Student: The target is the phage tail assembly chaperone protein, TAC, from Chryseobacterium: MNHTVLTFNEVQYKAKFGLTVIGQTIKDLNTDLTSFFNEFANNAPLVAPVLIFNSLKKGNPEVEFTLEQVEDMIDEDGGLASPQLKKFLEGFTASIKVDVEPGKQKKAPVKKK

The starting design is a 66-residue minibinder: MTYAEERLYLIETLLIGAFDIVLIILEIATGDLSEEERRENEEELGRTQREFYATVRAMEELEASQ

What is the site like?

Tutor: It is largely helical and hydrophobic, with target Phe37, Phe40, Leu89, Phe92 and Ile96 alongside charged Lys86, Lys97 and Asp99. The binder's first helix supplies most contacts, with help from the second. Every structure and effect here is predicted, and nothing rests on binding measurements.

Student: Each variant is built on and compared with the best design so far, the incumbent. What do the binder edits Phe19Tyr and Leu26Phe do?

Tutor: Phe19 sits among target Phe40, Leu51, Leu89, Phe92, Thr93 and Ile96, while Leu26 meets target Leu80 and Leu85. The variant scores far below the start, with no reliable binding geometry. Burying a hydroxyl may be costly, as may the extra bulk at 26.

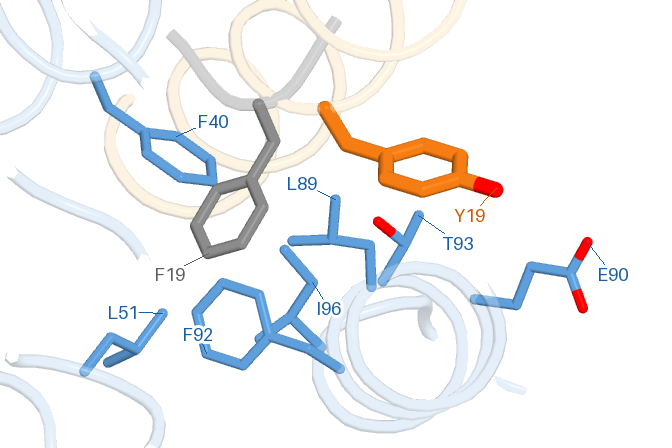
Phe19Tyr near target Phe40, Leu89 and Phe92, with the old side chain gray, the new one orange and target residues blue. Dashes in these pictures mark polar contacts in a single prediction; the text follows the consensus of the predictions, so the two can differ.

Student: What about Glu12Gln, Leu15Phe and Phe19Lys?

Tutor: Glu12 touches target Val100 near Asp99, Leu15 contacts target Ile22, Phe37 and Ile96, and Phe19 fills its pocket. Predicted affinity decreases sharply, and the binder's placement is uncertain. Lysine's charge among hydrophobic residues is a plausible cause, though not isolated.

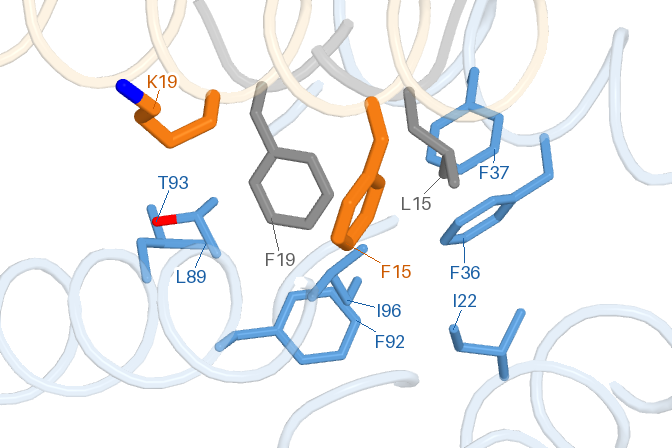
Phe19Lys and Leu15Phe near target Ile22, Phe37, Phe92 and Ile96.

Student: And Ile16Leu with Phe19Tyr?

Tutor: Ile16 lies against target Ile96, Lys97 and Val100, a helical turn from Phe19. The calculation strongly disfavors the pair and yields no dependable arrangement. Both tyrosine variants fare badly, suggesting that the pocket dislikes a hydroxyl, but each includes another edit.

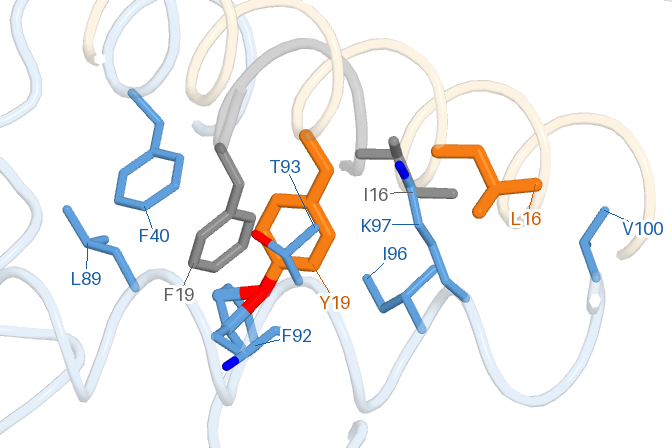
Phe19Tyr and Ile16Leu beside target Phe40, Ile96 and Val100.

Student: How about Ile16Ala with Leu23Arg?

Tutor: Besides Ile16, this replaces Leu23, which rests on target Leu89 and Glu90. The combination is predicted to be harmful, and its contacts cannot be assigned with confidence. Alanine may give up hydrophobic coverage, while arginine may sit poorly beside the target's leucine.

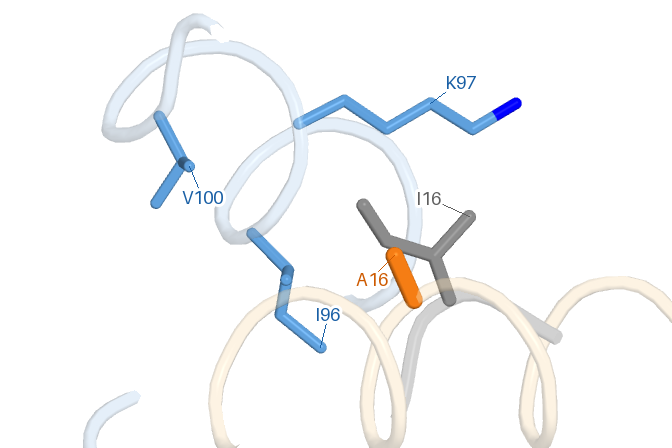
Ile16Ala with target Ile96, Lys97 and Val100.

Student: What does Leu26Ile do alone?

Tutor: Leu26 contacts target Leu80 and Leu85. Predicted affinity increases greatly, making this the incumbent. Ile26 keeps target Leu80. Elsewhere, binder Glu12, Leu15 and Ala18 gain target Ile96, Phe92 and Phe37 respectively, while Phe19 loses target Thr93 and Ile96. Branching nearer the backbone may let the whole helix settle differently.

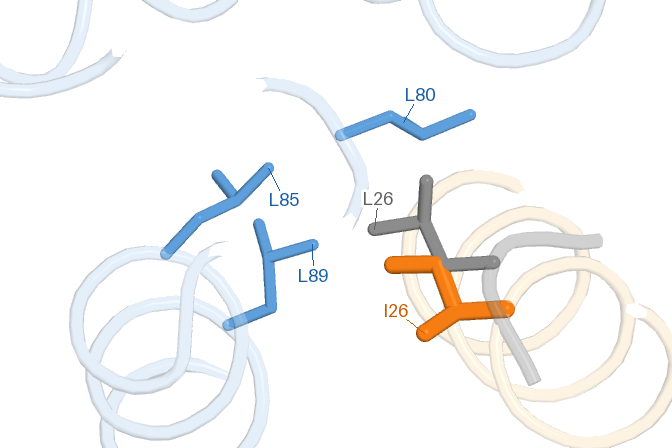
Leu26Ile beside target Leu80, Leu85 and Leu89.

Student: What happens with Leu14Val, Leu15Val and Phe52Ile?

Tutor: All three original residues touch target Phe37, and Phe52, on the second helix, also meets target Asn38 and Ala41. The variant scores far below the incumbent, without a trustworthy docking position. Shrinking them together probably leaves that aromatic ring poorly covered.

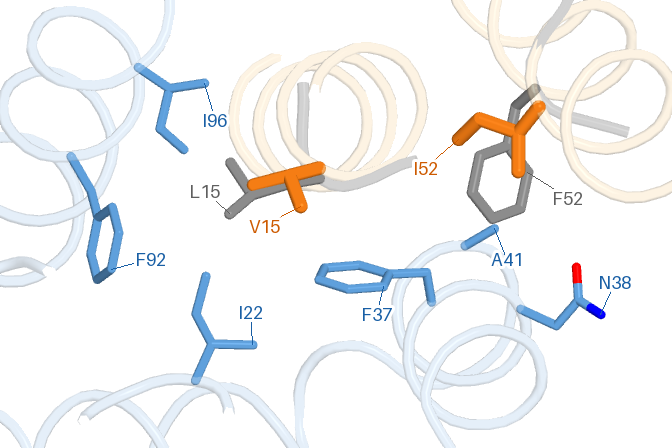
Leu15Val and Phe52Ile near target Ile22, Phe37 and Ala41.

Student: And Ile11Leu?

Tutor: Ile11 leans on target Leu33. The edit is predicted to be very damaging. Leucine only grazes that residue, and the binder shifts: Leu15 loses target Phe92 and Val22 loses target Leu89, although other contacts form. Isoleucine's shape seems to matter, since the two side chains are equal in size.

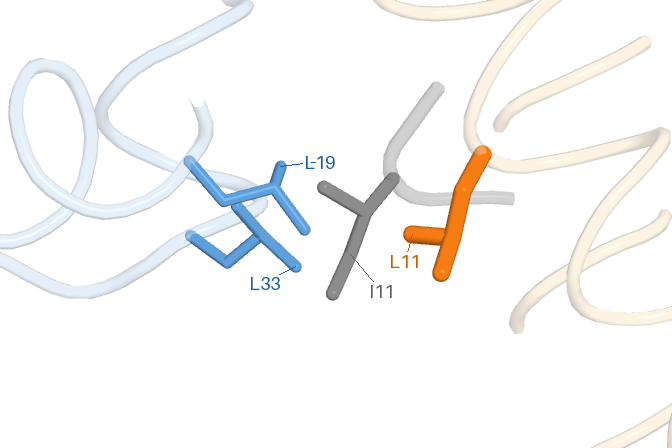
Ile11Leu with target Leu19 and Leu33.

Student: What about Glu12Lys, Ala18Met and Ile25Lys?

Tutor: Glu12 touches target Ile96, Ala18 touches target Phe37, and Ile25 has no consistent partner. This variant scores far above the incumbent and replaces it. The binder shifts, and Lys12 forms a salt bridge with target Asp99, Met18 spans target Phe36, Phe37 and Phe40, and Lys25 hydrogen-bonds to the backbone of target Ala41. Binder Asp20 loses its salt bridge to target Lys97. Matched charge and fuller packing could both help, but no edit can take sole credit.

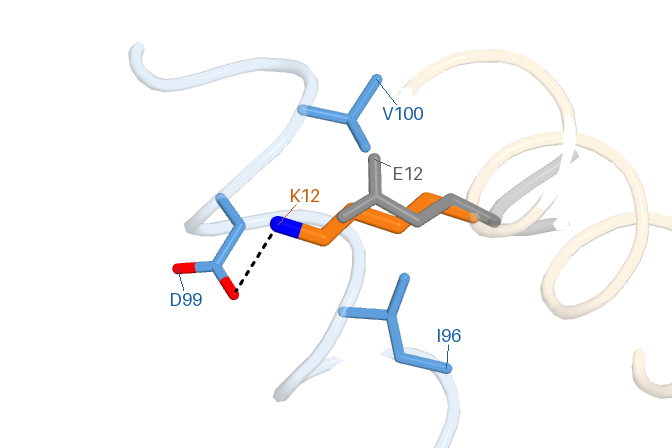
Glu12Lys beside target Ile96, Asp99 and Val100.

Student: What does Asn41Lys do?

Tutor: Asn41, on the second helix, has no stable target contact. The edit is predicted to be harmless but brings no gain, so the incumbent stays. Lysine finds no lasting partner either, which probably explains this.

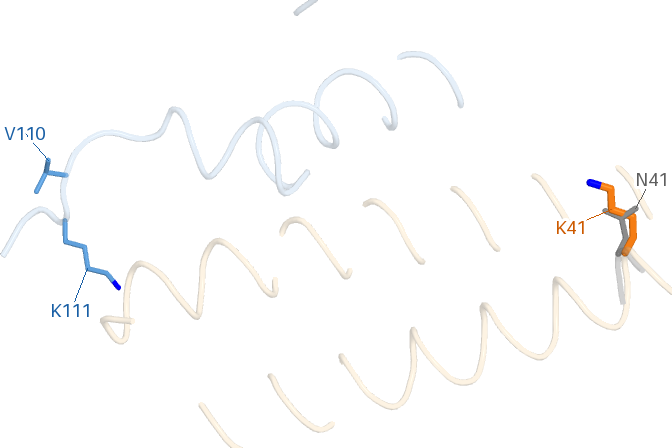
Asn41Lys with target Val110 and Lys111.

Student: And Ile26Phe?

Tutor: Ile26 rests against target Leu80. The calculation disfavors the edit. The ring reaches target Leu80, Ala81, Ser82 and Lys86, while binder Thr30 loses target Leu80. It may crowd out its neighbor, so wider contact need not mean better fit.

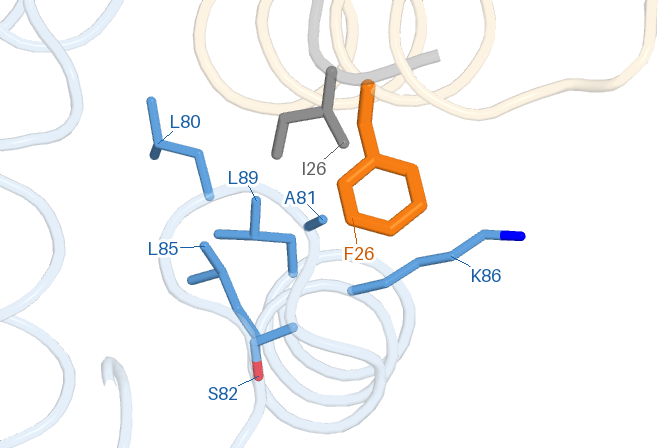
Ile26Phe near target Leu80, Ala81, Ser82 and Lys86.

Student: How does Glu51Gln fare?

Tutor: Glu51, on the second helix, makes no persistent contact with the target. The variant scores about level with the incumbent and is not kept. Glutamine is equally unengaged, so this charge appears unimportant.

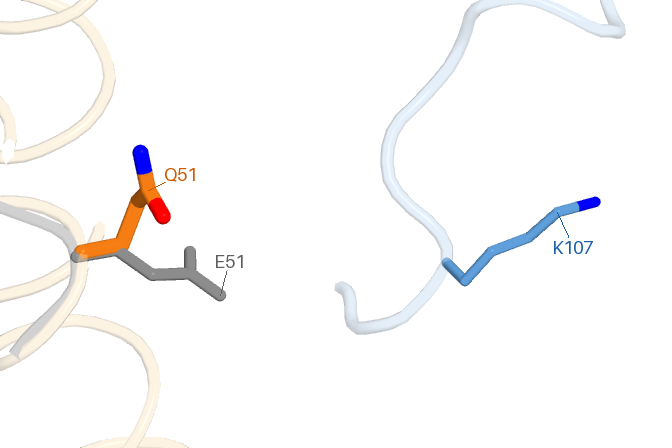
Glu51Gln with target Lys107.

Student: What about Ile16Val?

Tutor: Ile16 covers target Ile96, Lys97 and Val100. Valine is predicted to be tolerated, without displacing the incumbent. It touches target Thr93, Ile96 and Lys97, so a smaller branched side chain apparently preserves enough packing.

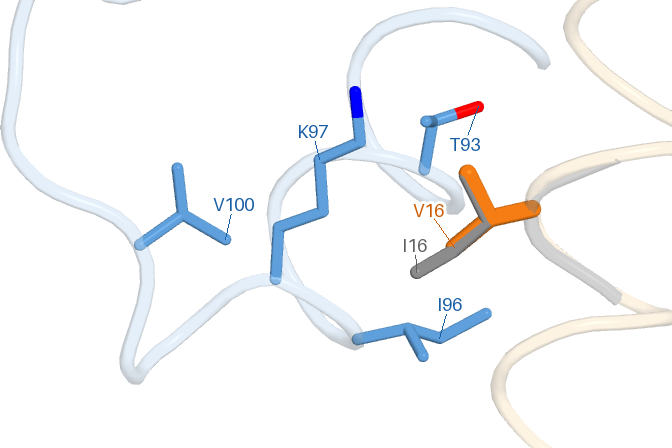
Ile16Val beside target Thr93, Ile96, Lys97 and Val100.

Student: And Val22Tyr?

Tutor: Binder Val22 sits against target Phe40 and Ala44. Predicted affinity decreases. Tyrosine adds target Leu85 and Leu89 and a hydrogen bond to the backbone of target Leu80, but binder Ile21 and Thr30 lose target Ala41 and Leu80 respectively. Its bulk may pry those neighbors away.

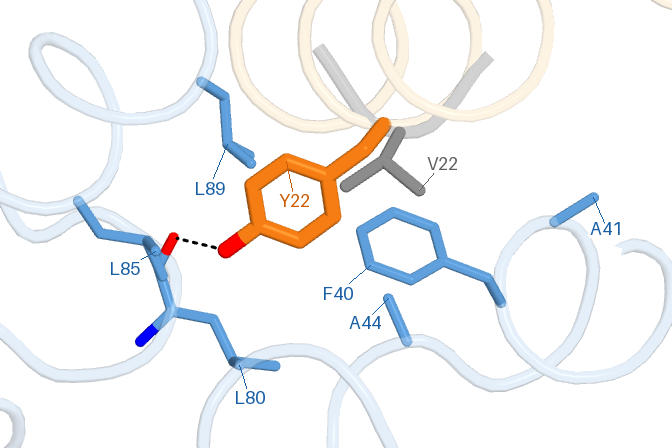
Val22Tyr among target Phe40, Ala44, Leu80 and Leu85.

Student: What comes of Asn41Ser with Glu60Leu?

Tutor: Asn41 lacks a regular partner, and Glu60 just brushes target Thr34. Predicted affinity is essentially unchanged, and neither edit is retained. Serine stays unengaged and leucine's contact stays marginal, suggesting that both positions are peripheral.

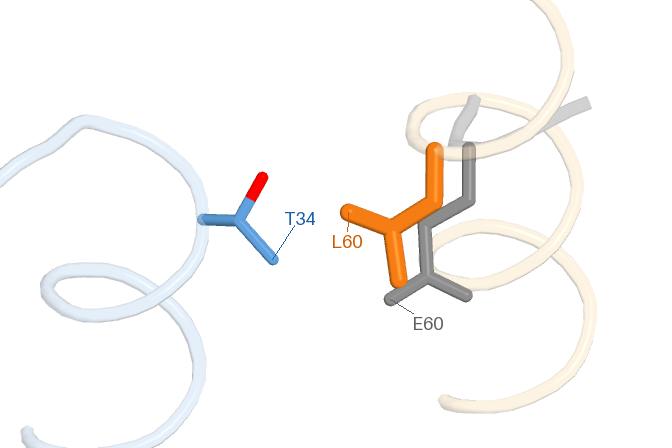
Glu60Leu beside target Thr34.

Student: How about Met18Ile?

Tutor: Met18 lies across target Phe36, Phe37 and Phe40. The variant scores below the incumbent. Isoleucine trades target Phe36 for Ala41, while binder Phe52 loses target Ala41 and Tyr53 loses its hydrogen bond to target Asn42. Methionine's longer, flexible chain probably suits this aromatic cluster better.

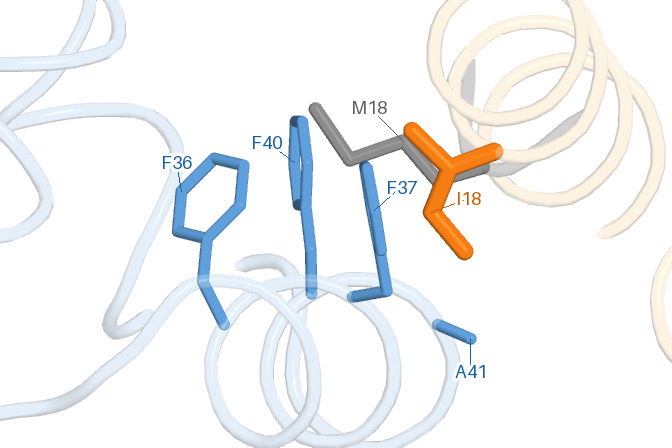
Met18Ile with target Phe36, Phe37, Phe40 and Ala41.

Student: And Leu14Ala with Met59Leu?

Tutor: Leu14 contacts target Phe37, and Met59 skims target Leu33. The pair is predicted to be advantageous and gives the new incumbent. Ala14 still meets target Phe37, Leu59 lightly touches target Leu33, Thr34 and Phe37, and binder Val56 gains target Thr34 and Phe37. Alanine may make room for the second helix, though the edits' effects are not separated.

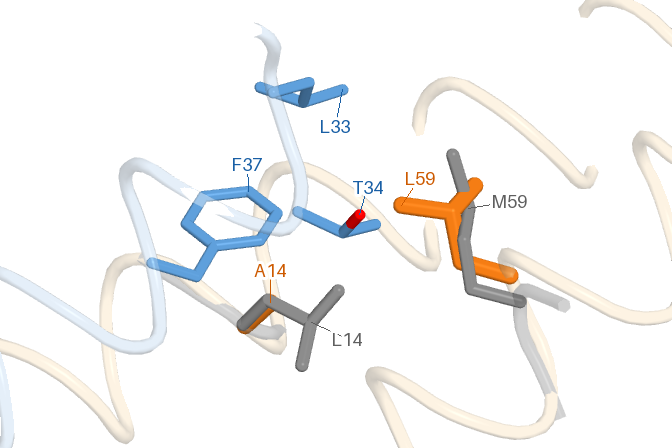
Leu14Ala and Met59Leu near target Leu33, Thr34 and Phe37.

Student: What about Leu15Arg, Asp20Met and Lys25Glu?

Tutor: Leu15 nestles against target Ile22, Phe37 and Ile96, Asp20 scarcely reaches target Thr93, and Lys25 bonds to the backbone of target Ala41. The set is predicted to be severely harmful, leaving no credible bound arrangement. Arginine may bury a charge, and glutamate cannot donate lysine's hydrogen bond, but the blame cannot be divided.

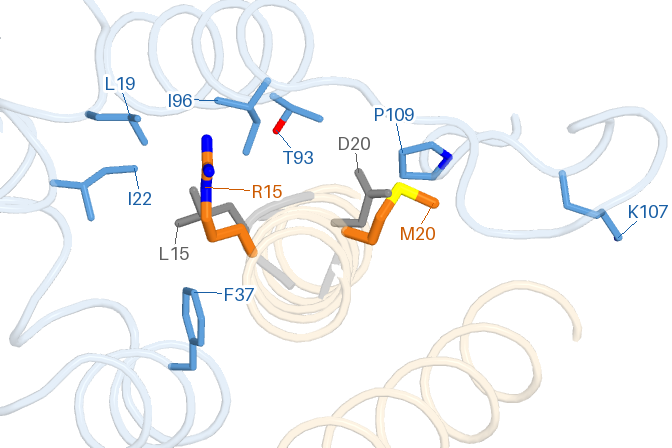
Leu15Arg and Asp20Met near target Ile22, Phe37, Thr93 and Ile96.

Student: Which design is best overall?

Tutor: The one carrying Glu12Lys, Leu14Ala, Ala18Met, Ile25Lys, Leu26Ile and Met59Leu, which scores far above the start and has a confidently predicted interface: MTYAEERLYLIKTALIGMFDIVLIKIEIATGDLSEEERRENEEELGRTQREFYATVRALEELEASQ

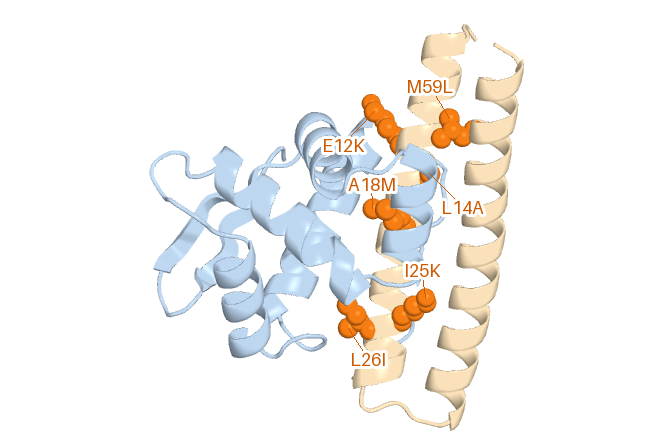
The final complex, with the target pale blue, the binder pale orange and side chains that differ from the start as orange spheres.

Student: So what does this target want from a binder?

Tutor: The predictions favor a closely fitted hydrophobic face on the first helix. Single edits support Ile11 against target Leu33, flexible Met18 across the target's phenylalanines, compact Val22 by target Phe40, and Ile26 by target Leu80. Position 16 accepts isoleucine or valine. Combined edits suggest keeping Leu15, Phe19 and Leu23 hydrophobic. They also favor Lys12 opposite target Asp99, Lys25 by the backbone of target Ala41, and small Ala14 together with Leu59, while binder Phe52 and Val56 cover target Phe37.

The calculation disfavors leucine at 11, aromatic bulk at 22 or 26, shrinking 14, 15 and 52 together, and variants with polar or charged groups at 15 or 19. The edits tried at binder positions 41, 51 and 60 make little predicted difference.